User: How does this starting nanobody sit on the S1 motif domain of Arabidopsis thaliana RRP5, an rRNA biogenesis protein?

Target: GSVVHAEITEIKPFELRVNFGNSFRGRIHITEVNDASTSDEPFAKFRVGQSISARVVAKPCHTDIKKTQLWELSVK

Nanobody: QVQLQESGGGLVQAGGSLRLSCAASGSSLSDYDVGWYRQAPGKEREFVAGISYKGPKRYADSVKGRFTISRDNDTVYLQMNSLKPEDTAVYYCAAKDYRPRSEDDDLFYWGQGTQVTVSS

Folding the sequences together gives this model.
Amino acid sequence: GSVVHAEITEIKPFELRVNFGNSFRGRIHITEVNDASTSDEPFAKFRVGQSISARVVAKPCHTDIKKTQLWELSVK
Amino acid sequence: QVQLQESGGGLVQAGGSLRLSCAASGSSLSDYDVGWYRQAPGKEREFVAGISYKGPKRYADSVKGRFTISRDNDTVYLQMNSLKPEDTAVYYCAAKDYRPRSEDDDLFYWGQGTQVTVSS
């Protein structure tokens, strides 16, 4: 895991979608947010446009050259 | 393919309770993030509550403190207490593999819905 600066582009039901680097897309799944298991509002402190520091935890699950791939990130 | 079936809807007086269930036929939901959504006539479908494959939960502000989502390996439940007429809607279960493959992989498998009607 490298730490990157990521910008939140969308808050989905179970994940945050982000941009990082020059052209990379990523997501932070709800399981990768601090205190998610004990909070009813695990995404309350995040908003679209916000910059956050996140750690890269996995490559995209599959590769399809027709689709933009998502890197797996964490803020834990 | 995941085929979802909701159950537990019906008619209830305001202040009452209902428990909705969502089950997948022929498979487990253990690798799925599962949500409940609702749609009242003339309104857009809205998120109600969700439970991730590992347990983290979210609730819409309008239902916090009244609704509780829970799960086992095969079934996701929505306990709805202190029901209000404003909760009247068709409730849909939706499931998505927690591991998206790409930006465009946003497909939820949807159930057919179950009607909840809360009378005053």

Advisor: Every structure and outcome here is computed, not measured. With each chain numbered sequentially, CDR1's Asp33 hydrogen-bonds to target His29, and CDR2's Tyr53 rests on target His29 and Thr31. Nearby, Arg58 hydrogen-bonds to the target backbone at Lys12 and Pro13. In CDR3, Phe108 touches target Phe14, while Glu103 forms salt bridges with target Arg17 and Arg25.

User: What does V34L/E103R/D105E do?

Advisor: It is predicted to bind more weakly. Arg103 loses the salt bridges to target Arg17 and Arg25, which probably repel it, and Glu105 drops the one Asp105 makes with target Lys67. Leu34, like valine, only grazes target Phe14.

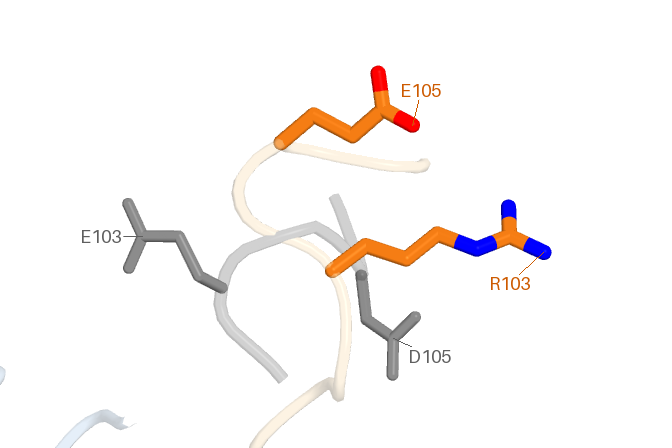
E103R and D105E, with the old binder overlaid on the new pose and no target residue near enough to draw; close-ups show old side chains gray, new ones orange and target residues blue. The close-ups each come from a single predicted structure, whose polar contacts are dashed; only those that persist from model to model count as bonds in the text.

User: And V34F/K57Y/Y98N?

Advisor: Predicted affinity is lower. Tyr57 gains contact with target Asp40, Asn98 keeps the backbone hydrogen bond to target Arg27 and adds contact with target His29, and Phe34 stays peripheral. These contacts don't explain the decline.

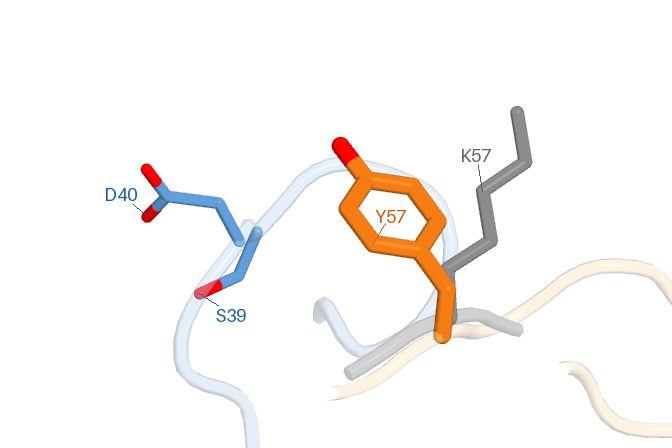
K57Y beside target Ser39 and Asp40.

User: What about Y53E/R99L?

Advisor: This is a poorer predicted binder. Glu53 gives up the tyrosine's packing on target His29 and Thr31, suggesting that this surface suits a flat ring. Position 99 only brushes target Arg27 either way.

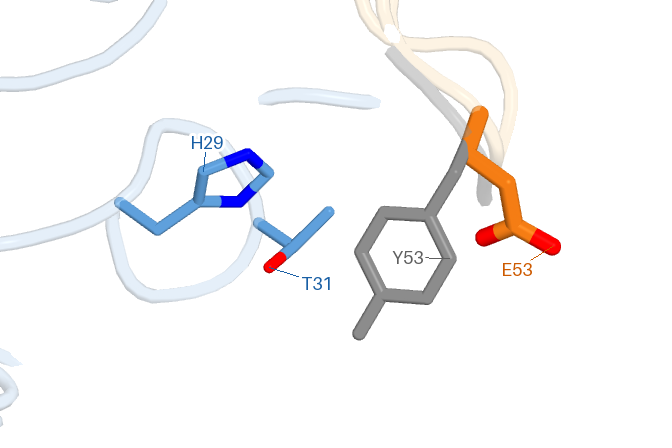
Y53E with target His29 and Thr31.

User: How does S52N/Y53R fare?

Advisor: It is predicted to bind much worse. Arg53 finds no lasting contact to replace the ring's. Asn52, like serine, merely skims target His29, Ile30 and Thr31.

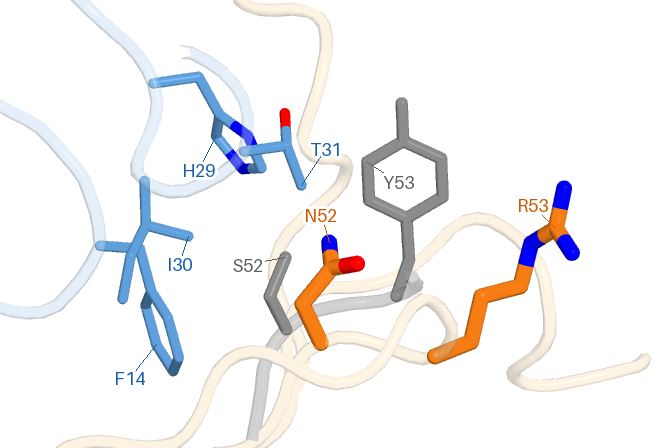
S52N and Y53R near target Phe14, His29, Ile30 and Thr31.

User: And S52K/Y98F?

Advisor: The pair is predicted to be severely damaging. The variant has no reliable pose, so its contacts can't be read. A long lysine may not fit where Ser52 approaches the target, but the loss of Tyr98's hydroxyl could also matter.

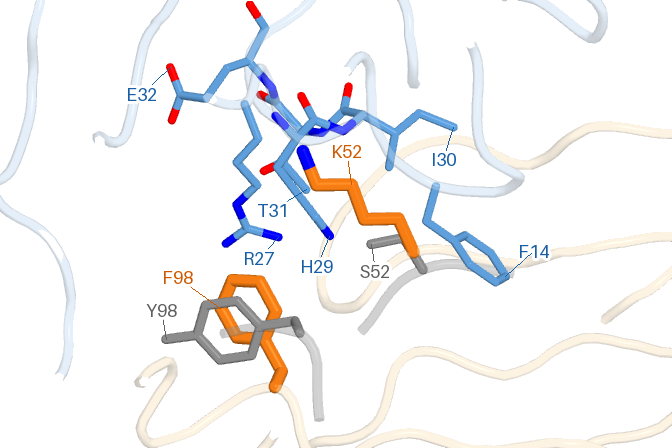
S52K and Y98F overlaid on the earlier pose, with target Phe14, Arg27 and His29 through Glu32.

User: What comes of G55R/P56I/S102I?

Advisor: It is predicted to bind more tightly, and becomes the parent sequence. Ile56 keeps proline's contacts with target Ile30, Thr31 and Ala36 and extends to Ser37. Ile102 stays against target Lys67, while Arg55 makes no stable contact. The unchanged Arg101 now hydrogen-bonds to the target backbone at Lys59 and Leu70. Broader CDR2 packing and a better seated CDR3 may both contribute.

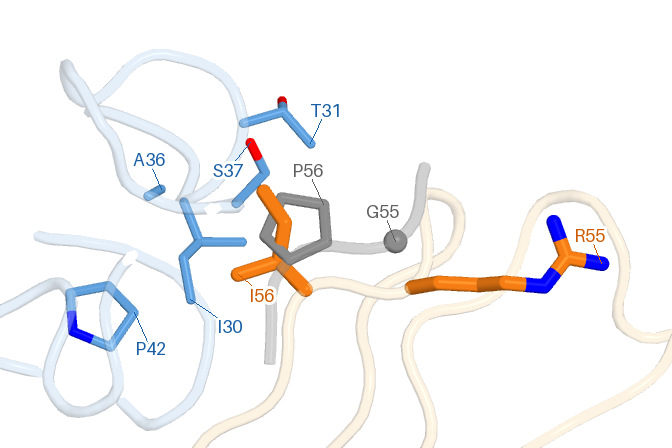
P56I and G55R with target Ile30, Thr31, Ala36, Ser37 and Pro42.

User: What about V34A/D106L?

Advisor: Predicted affinity falls. Neither position has much target contact before or after, but Arg101 loses its packing on target Arg27 and a salt bridge to target Glu72. The effect may be indirect, through loop shape.

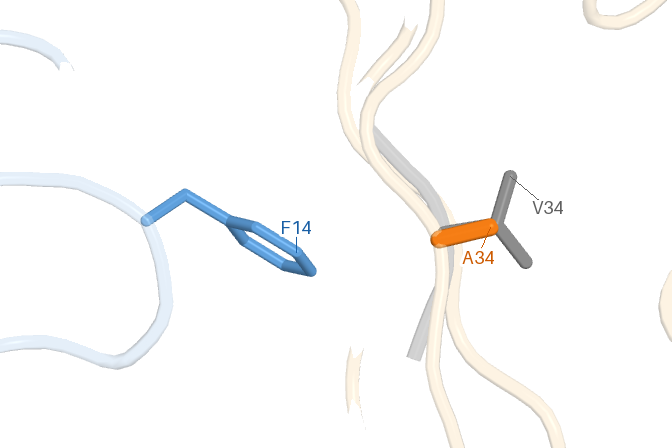
V34A near target Phe14.

User: And S52P/K96S/R101F?

Advisor: This is a far poorer predicted binder, with no trustworthy pose. It removes the charges that pair Lys96 with target Glu15 and Arg101 with target Glu72, and proline may distort CDR2. Any of these could be responsible.

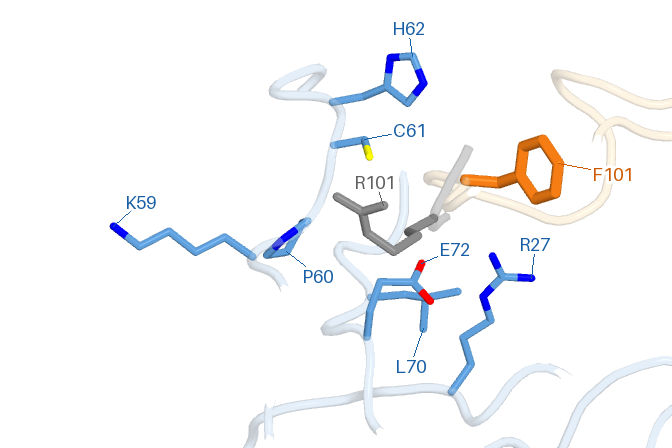
R101F with target Arg27, Lys59 through His62, Leu70 and Glu72.

User: What does P100Y/E103D do?

Advisor: It is predicted to bind better, and is the new parent sequence. Pro100 only grazes target Arg27, whereas Tyr100 hydrogen-bonds to it through its backbone, possibly helped by the removal of proline's constraint. The shorter Asp103 keeps the salt bridges to target Arg17 and Arg25 and now packs against the latter, though its backbone bond to the former goes. Neither mutation can be credited alone.

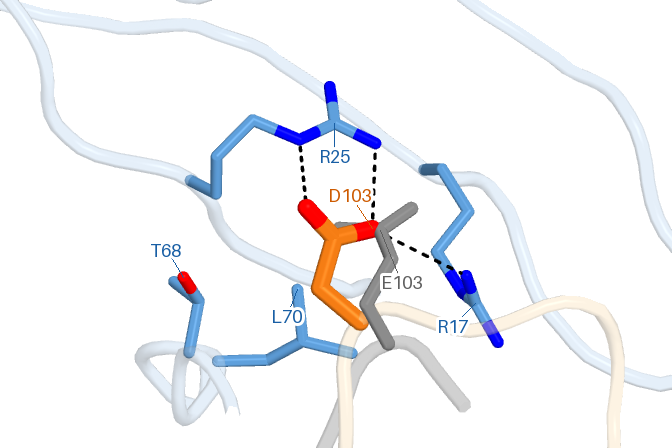
E103D with target Arg17, Arg25, Thr68 and Leu70.

User: How about G35S/Y53K/Y98L?

Advisor: It is predicted to bind far more weakly. Lys53 leaves target His29 and Thr31, as glutamate and arginine do, and Arg58 loses its hydrogen bond to target Lys12. Leu98 preserves the tyrosine's contacts, and Ser35 remains marginal.

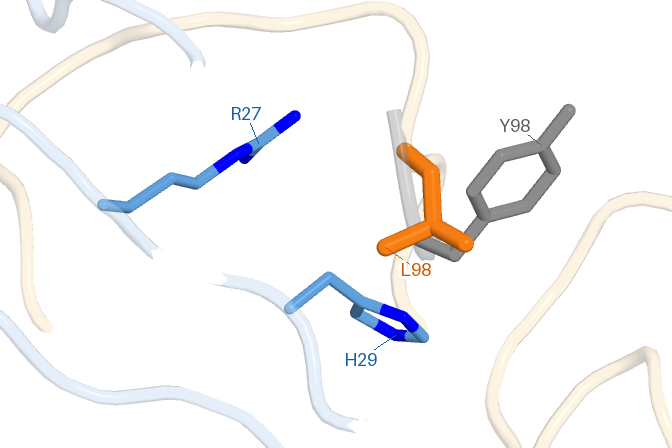
Y98L with target Arg27 and His29.

User: And I102N/L107G?

Advisor: The pair is predicted to be advantageous, and is carried into the parent sequence. Asn102 stays on target Lys67 but leaves target Gln69, and position 107 has no steady contact either way. Asp105 gains a salt bridge to target Lys12, while Lys96 loses its own to target Glu15. Glycine may let CDR3 resettle, but the contacts offer no clear cause.

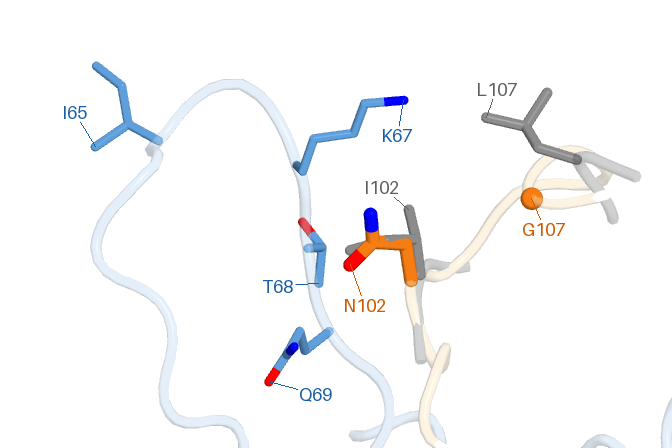
I102N and L107G with target Ile65, Lys67, Thr68 and Gln69.

User: What happens with D33I/G35L/K54D?

Advisor: Predicted affinity is much lower. Ile33 touches target His29 but cannot form aspartate's side-chain hydrogen bond, and Asp54 loses most of lysine's contact with target Thr31. Leu35 now reaches target Phe14, but its bulk may displace neighbors, since Tyr53 slips off target His29.

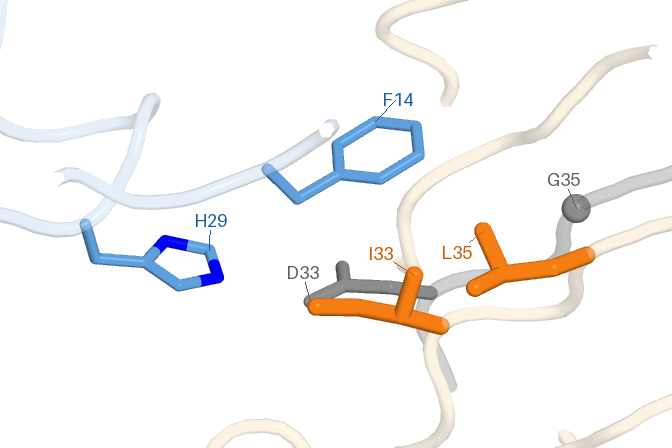
D33I and G35L with target Phe14 and His29.

User: And I56Y/Y98E?

Advisor: It is predicted to bind far worse. Tyr56 loses isoleucine's contact with target Pro42. Glu98 gains a salt bridge to target Arg27, but sits near the like charge of target Glu15 and loses the tyrosine's contacts. Tyr100 and Arg101 also shed hydrogen bonds, so the new charge pair apparently cannot compensate.

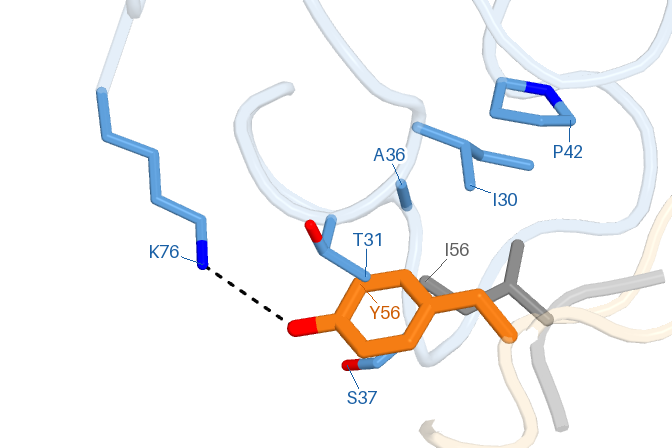
I56Y with target Ile30, Thr31, Ala36, Ser37, Pro42 and Lys76.

User: What about Y98L/R101S?

Advisor: This is predicted to be highly damaging. Ser101 hydrogen-bonds to target Cys61 and Glu72, but lacks arginine's salt bridge and its packing on target Arg27. Leu98 again keeps its contacts, and Arg58 again loses its bond to target Lys12, hinting that leucine shifts the pose.

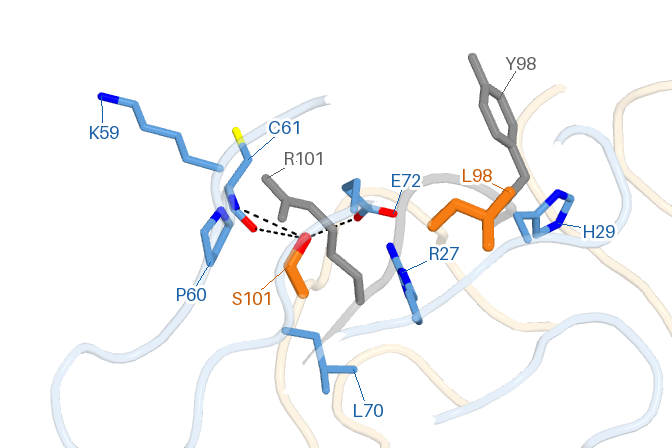
R101S and Y98L with target Arg27, His29, Lys59 through Cys61, Leu70 and Glu72.

User: How does I51L/S52G/D105Y fare?

Advisor: It is a much poorer predicted binder. Tyr105 forfeits the salt bridge to target Lys12. Leu51 stays peripheral, while Gly52 loses serine's light touch on target Ile30 and Thr31. Tyr53, Ile56 and Arg58 all lose contacts, perhaps because CDR2 loosens.

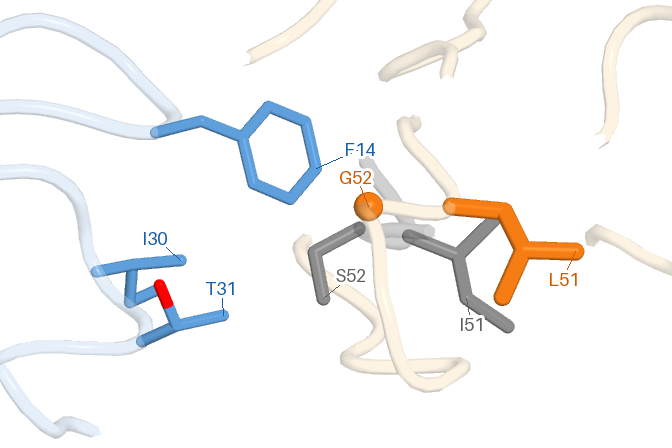
S52G and I51L with target Phe14, Ile30 and Thr31.

User: And R101A/N102T/F108Y?

Advisor: It is predicted to bind more weakly. Ala101 keeps the backbone pairing with target Leu70 but not the salt bridge to target Glu72, and Tyr108 pulls back from target Phe14. New backbone hydrogen bonds, from Ala101 to target His62 and Thr102 to target Arg17, seem not to make up for this.

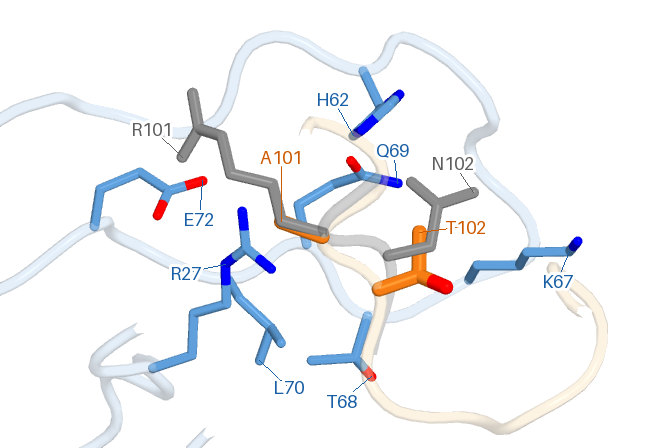
R101A and N102T with target Arg27, His62, Lys67 through Leu70 and Glu72.

User: Which design is best overall?

Advisor: The parent sequence from the I102N/L107G round, which carries G55R/P56I/P100Y/S102N/E103D/L107G relative to the start. It is predicted to bind far more tightly than the starting design, with a confidently modelled interface.

Final nanobody: QVQLQESGGGLVQAGGSLRLSCAASGSSLSDYDVGWYRQAPGKEREFVAGISYKRIKRYADSVKGRFTISRDNDTVYLQMNSLKPEDTAVYYCAAKDYRYRNDDDDGFYWGQGTQVTVSS

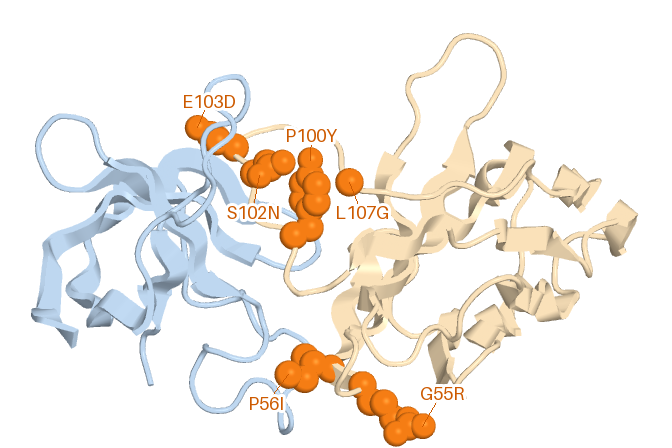
The final complex, with the target pale blue, the binder pale orange and side chains that differ from the start as orange spheres.

User: So what does this target want from a binder?

Advisor: Because the mutations come in groups, individual preferences are inferred. In CDR2, the predictions favor serine at 52, an aromatic ring at 53 over target His29 and Thr31, and a branched hydrophobic residue at 56 between target Ile30 and Pro42. Arg58 should stay seated on the target backbone at Lys12 and Pro13, and Asp33 and Phe108 against target Phe14.

In CDR3, they favor tyrosines at 98 and 100 with backbone bonds to target Arg27, arginine at 101 for target Glu72, and an acid at 103 for target Arg17 and Arg25. Asp104 and Asp105 meet target Lys67 and Lys12.

They disfavor charged residues at 53, a positive charge at 103, and replacing Ser52, Tyr98 or Arg101. A new contact seems worth little when it unseats those around it.